Engineer: The site on this PaaI family thioesterase from Hyphomicrobiales is mostly β-strand, with hydrophobic side chains and threonines lying beside lysines and arginines. How does a minibinder cover the greasy parts while accommodating the charges?

The target sequence: MSADIIPKGFKAFPHQEGYMALNGPYYLKDLGDGNFEYGFPSDDRHTNPNGVLHGGALFSFADSFLGHMIVTATGRHCATVTVTTEFVASAQAGSWIEGTAEIKKLTGRMAFINAEVSCKGELMLAVTGVFRLFGDV

The starting binder: MTVVERIFEGIGYEDGDDSVTYAGNTFNKQDIKNMRINAKILQAKMEDGFDPDDPEDVKEFIDDALFALVEQYGASEEFALTVSAIHLDIVRQ

Predicted complex (target, then binder):
Amino acid sequence: MSADIIPKGFKAFPHQEGYMALNGPYYLKDLGDGNFEYGFPSDDRHTNPNGVLHGGALFSFADSFLGHMIVTATGRHCATVTVTTEFVASAQAGSWIEGTAEIKKLTGRMAFINAEVSCKGELMLAVTGVFRLFGDV
Amino acid sequence: MTVVERIFEGIGYEDGDDSVTYAGNTFNKQDIKNMRINAKILQAKMEDGFDPDDPEDVKEFIDDALFALVEQYGASEEFALTVSAIHLDIVRQ
Repeated sequence: MSADIIPKGFKAFPHQEGYMALNGPYYLKDLGDGNFEYGFPSDDRHTNPNGVLHGGALFSFADSFLGHMIVTATGRHCATVTVTTEFVASAQAGSWIEGTAEIKKLTGRMAFINAEVSCKGELMLAVTGVFRLFGDV
Repeated sequence: MTVVERIFEGIGYEDGDDSVTYAGNTFNKQDIKNMRINAKILQAKMEDGFDPDDPEDVKEFIDDALFALVEQYGASEEFALTVSAIHLDIVRQ
């Protein structure tokens, strides 16, 4: 591979252990003001038997960056209450996979967040999440 | 028994049911999915010390339920309020 597919300004997540280490590395670009772009370079580890990217790999990526955004915004660790996902499309391995998220509402104990996973501008995964927040304010 | 289990037992829902009728309301499969989301929210709050008899805690739950069920999951405001009242009544028992 003569060119790195990781776009300029992206750096690896600081803590990629456990399950994230199996599917990673995952990358982020800090846009300021609590906003981020997320991504990872897909490869054969992320494919299903038909050679296209596995929906589970895409969801695992989204779950990781949802947690990152919430922890970064609040300083508090969180746990999933519920997550709903729509699998809209897939892509071939070897592409840069993009992730974005938006916190829609924060309360004293809850975070409400949406996310999208895309490839080359095409939506692959839409995610709606409700998370509980731990610790004092 | 978890708060979610208490709620679904309290409304008379059995696994595999296409619908459930409770307190003059008939809830279809999609309604039941949305009710489970609301029950999970209440369960998370109760694990964090939510008091169903404290008006401020109840207001917070109703606000979060409206946001989740209406804004995120596309249910009606009437459904969100009805289901939240039912869930609060059950956990107060």

Analyst: It lays helices 2 and 3 across the strands. Every structure and binding outcome here is computed, not measured. Each mutant is compared with the parent, the best design so far.

Engineer: With S84A+I86L in the binder, is binding tightened or loosened?

Analyst: Seemingly neither, in the prediction. Both positions sit on helix 4, with no steady target contact before or after.

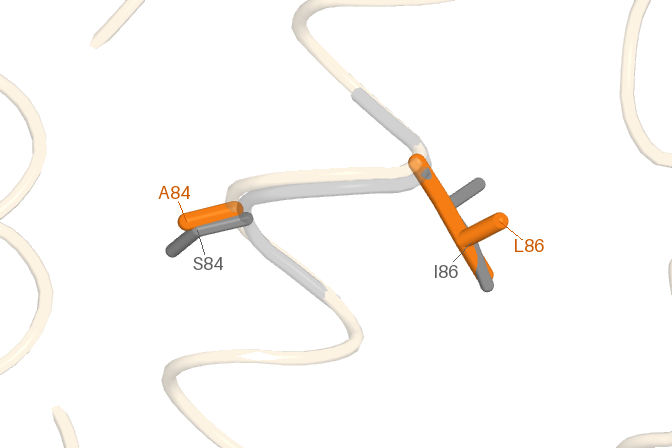
S84A+I86L, with no target residue near enough to draw; close-ups show old side chains in gray, new ones in orange and target residues in blue. In every panel, a dashed line is a polar contact in that particular model; some don't hold up in repeat predictions, and the text doesn't count them.

Engineer: Does Q72K make a better or a worse binder?

Analyst: A far worse one, as modelled. Q72, on helix 3, packs against the target's F112 and T128 and hydrogen-bonds to its G129 backbone. The mutant has no reliable placement, perhaps because lysine brings charge into a sheltered spot.

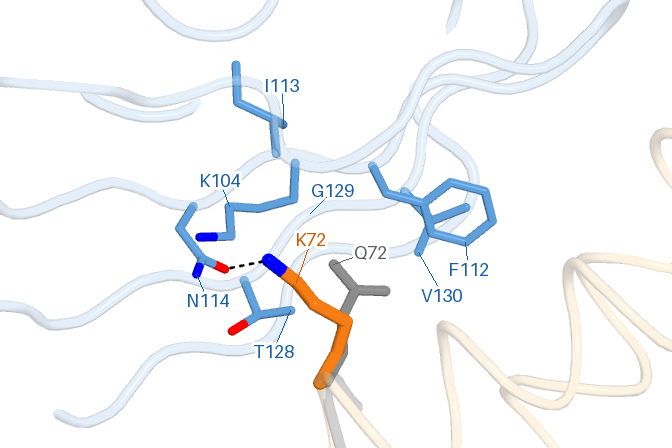
Q72K amid target F112, T128 and G129.

Engineer: Does binding get worse or better with E47Q+D64S?

Analyst: Worse, by prediction. Binder E47 on helix 2 and D64 on helix 3 form salt bridges with target R132 and K105, respectively. With both acids gone, docking becomes uncertain, though neither mutation can be singled out.

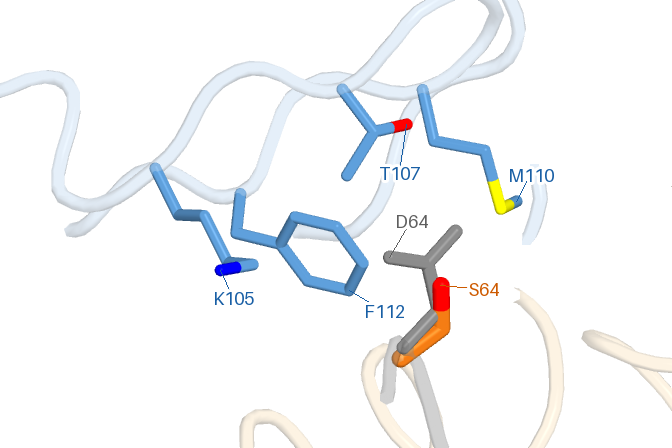
D64S near target K105 and F112.

Engineer: Does I37T+Y73M improve recognition of the target?

Analyst: No, predicted recognition worsens. I37, on helix 2, rests on target T82, while Y73, on helix 3, touches target T84 and T128 and hydrogen-bonds to T84. No dependable pose emerges; lost hydrophobic bulk or the lost hydroxyl could be responsible.

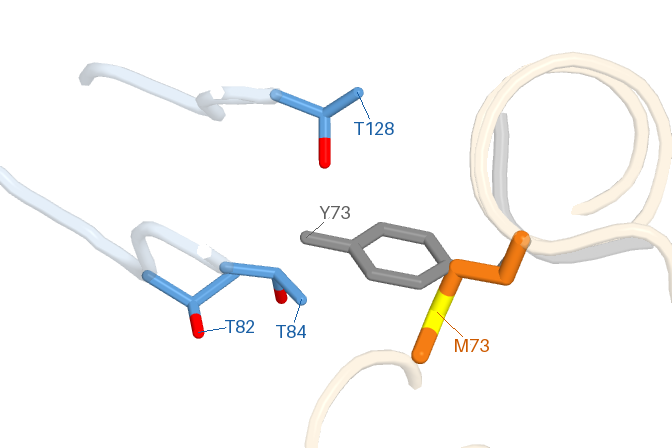
Y73M beside target T82, T84 and T128.

Engineer: Is binding preserved, improved or reduced following D64N+Q72R?

Analyst: Greatly reduced, in the model, with no settled pose. Asparagine lacks the charge that pairs with target K105, and position 72 again turns positive. That echoes Q72K, although D64N may contribute.

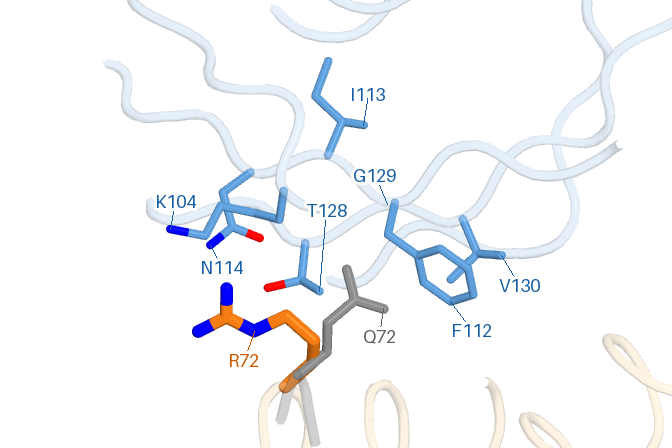
Q72R amid target F112, T128 and G129.

Engineer: Does A44Q tighten or loosen binding?

Analyst: It is predicted to loosen it. A44, on helix 2, only grazes target V81 and R132. The mutant cannot be placed with confidence, suggesting too little room for glutamine.

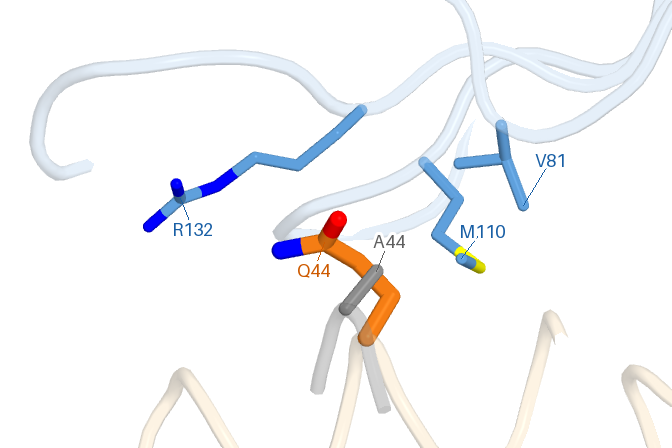
A44Q near target V81, M110 and R132.

Engineer: Is A68L+Y73R a better or a worse binder?

Analyst: A worse one, computationally, and its docking is unclear. A68, on helix 3, lies against target F112, where leucine may crowd. Arginine also replaces the ring covering target T84 and T128. Either could hurt.

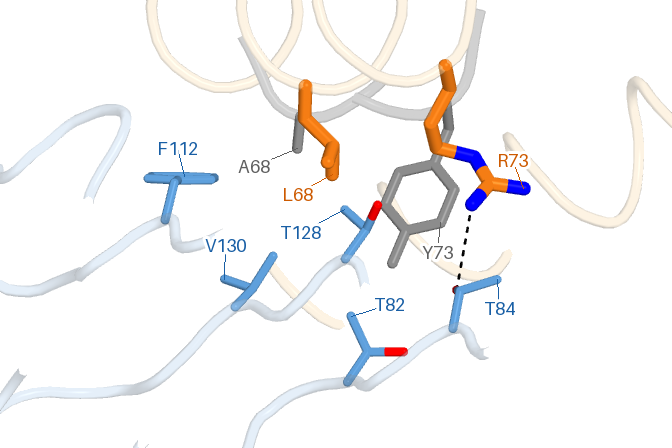
A68L+Y73R with target T84, F112 and T128.

Engineer: Does binding get worse or better with E60Q+D63E?

Analyst: Most likely neither, the model says. On helix 3, position 60 gives up a faint touch on the target's T107–R109 loop, and 63 still skims target K105. Binder I41 also leaves target V130, at little apparent cost.

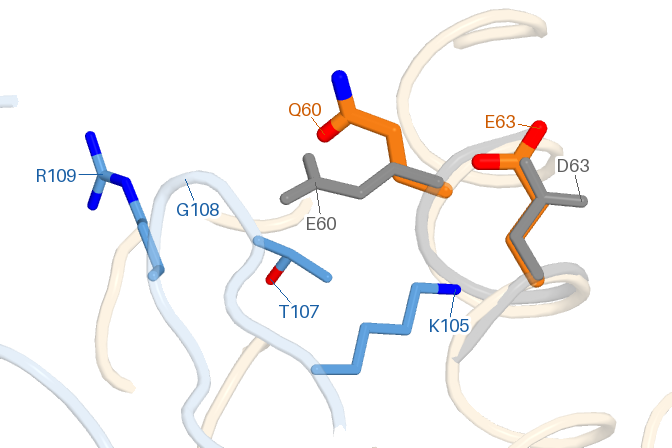
E60Q+D63E near target K105 and the T107–R109 loop.

Engineer: Does the binder's D31Q+Q72M+T82K improve recognition?

Analyst: Yes, predicted recognition improves, and this becomes the parent. M72 keeps the packing on target F112 and T128 without the hydrogen bond to G129, so a neutral, greasy chain seems to suit the spot. Binder positions 31 and 82 make no steady target contact either way, which makes Q72M the likeliest contributor, though it is not isolated.

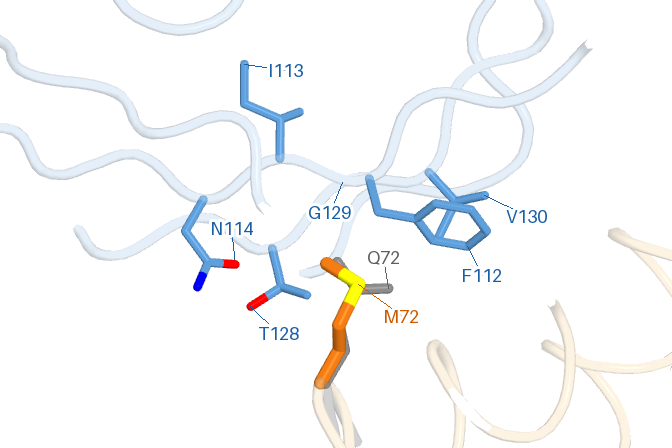
Q72M against target F112 and T128.

Engineer: Is binding preserved, improved or reduced following K40N+E60L?

Analyst: Reduced, in the prediction. Position 40, on helix 2, brushes target V81 and T82 before and after, while 60 loses a marginal touch on target T107 and G108. These contacts do little to explain the drop.

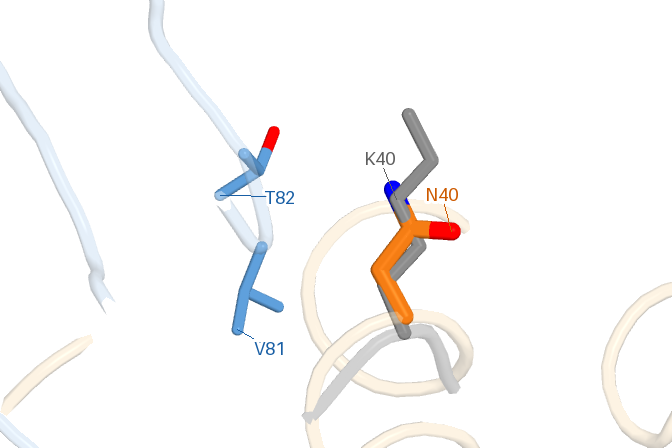
K40N beside target V81 and T82.

Engineer: With A44G, is binding tightened or loosened?

Analyst: Loosened, as modelled. Glycine loses the light touch on target V81, and new packing by binder K40, M72 and W73's forerunner Y73 does not compensate. Glycine may also destabilize helix 2. With glutamine faring worse too, alanine looks well sized.

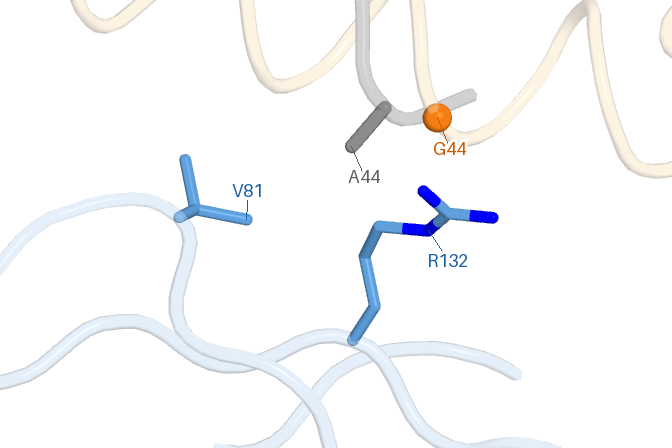
A44G near target V81 and R132.

Engineer: Does E14N+T21E make a better or a worse binder?

Analyst: Neither; the prediction stays comparable. These loop and strand positions of the binder have no steady hold on the target in either form.

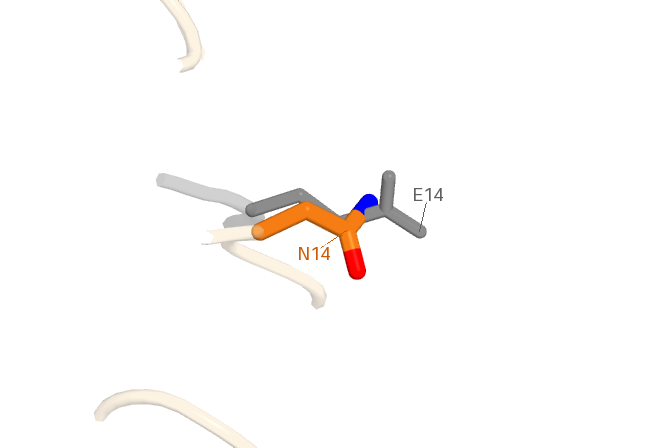
E14N, with no target residue within drawing range.

Engineer: Does binding get worse or better with E47Q+Y73W?

Analyst: Better, by prediction, so this is the new parent. W73 retains the hydrogen bond to target T84 and extends its packing from T84 and T128 to G129 and V130. Q47 trades the salt bridge with target R132 for a hydrogen bond, and binder K45 and M72 gain contact with target M110 and I113, respectively. The broader ring plausibly drives the gain, but the mutations come together.

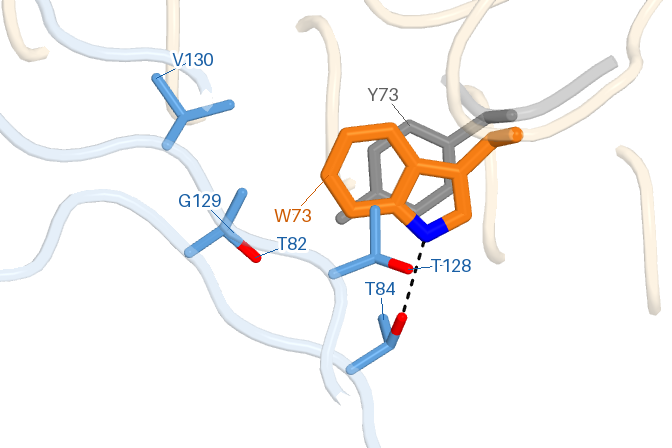
Y73W over target T84, T128, G129 and V130.

Engineer: Does A44T+Q47Y+D48T improve recognition?

Analyst: No, modelled recognition worsens. On helix 2, T44 reaches more of the target, but Y47 loses the hydrogen bond to target R132. T48 hydrogen-bonds to target R109 yet cannot keep aspartate's salt bridge with R132. Leaving that arginine without these polar partners may outweigh the gains, which include a bridge from binder E60 to R109.

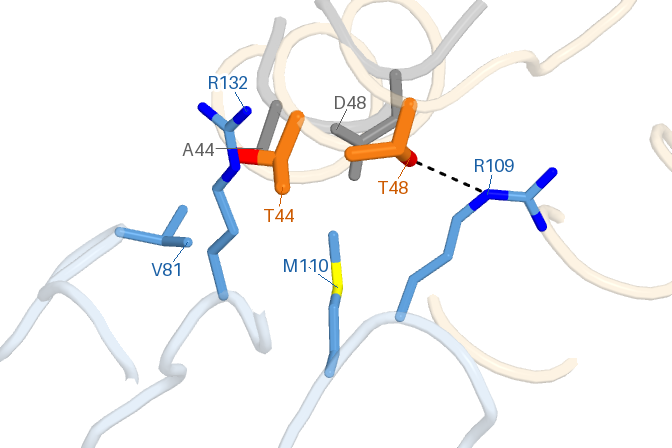
A44T+D48T among target V81, R109, M110 and R132.

Engineer: Is binding preserved, improved or reduced following K45F?

Analyst: Greatly improved, in the prediction, and the mutant becomes the parent. On helix 2, K45 touches target M110; F45 packs against both M110 and R109. Replacing a positive charge with a flat ring probably suits that methionine and arginine. R109 also gains a salt bridge from binder E60 and a backbone hydrogen bond with binder D48. Some contacts lapse, including those of binder I41 with M110 and Q47 with target R132.

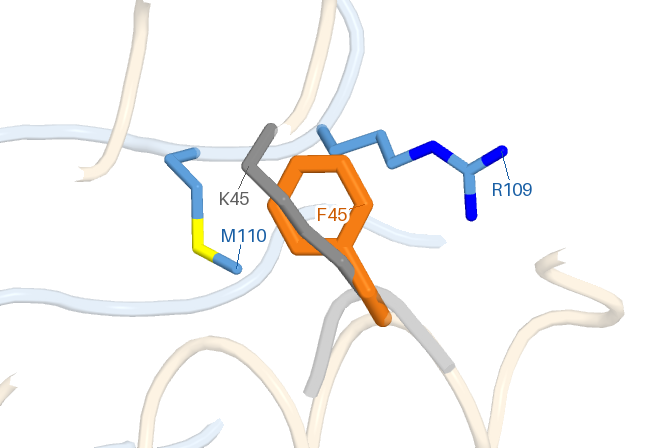
K45F against target R109 and M110.

Engineer: Does F67W tighten or loosen binding?

Analyst: It is expected to loosen it. Either ring on helix 3 packs against target K104, K105 and F112. However, binder M72 loses target K104 and W73 loses target G129, so the extra bulk may displace the helix, despite a new salt bridge from binder D57 to target R109.

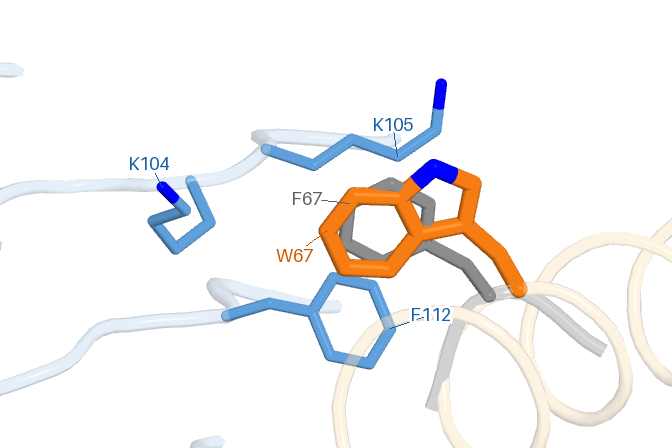
F67W against target K104, K105 and F112.

Engineer: Is F45M a better or a worse binder?

Analyst: A worse one, as computed. Methionine still reaches target R109 and M110, but binder D64 loses target T107 and M72 loses target K104. New salt bridges from binder D57 and D64 do not make up the difference. A rigid ring seems to fit better than a flexible chain.

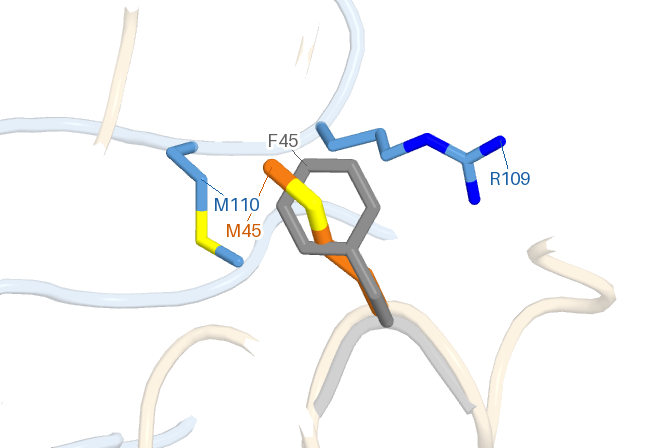
F45M against target R109 and M110.

Engineer: Which design comes out best?

Analyst: The one carrying D31Q+K45F+E47Q+Q72M+Y73W+T82K. It is predicted to bind far better than the start, with a confidently modelled interface.

Its sequence: MTVVERIFEGIGYEDGDDSVTYAGNTFNKQQIKNMRINAKILQAFMQDGFDPDDPEDVKEFIDDALFALVEMWGASEEFALKVSAIHLDIVRQ

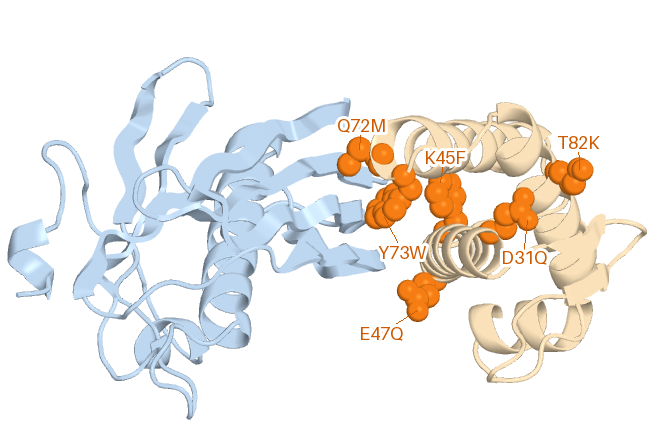
The final complex, with the target pale blue, the binder pale orange and side chains that differ from the start as orange spheres.

Engineer: What does this target want from a binder?

Analyst: The predictions favor a hydrophobic center with acids around it. On binder helix 2, that means phenylalanine at 45 against target R109 and M110, alanine at 44 against V81, and aspartate at 48 pairing with R132.

On binder helix 3, they favor F67, A68 and M72 around target F112, and tryptophan at 73 to cover the strands and hydrogen-bond to target T84. Binder E60 pairs with target R109, and D64 hydrogen-bonds to target T107, although support for these acids comes only from contacts and combined mutations.

The predictions argue against positive charge at binder position 72, glycine or glutamine at 44, a larger ring at 67, and a flexible chain in place of the ring at 45.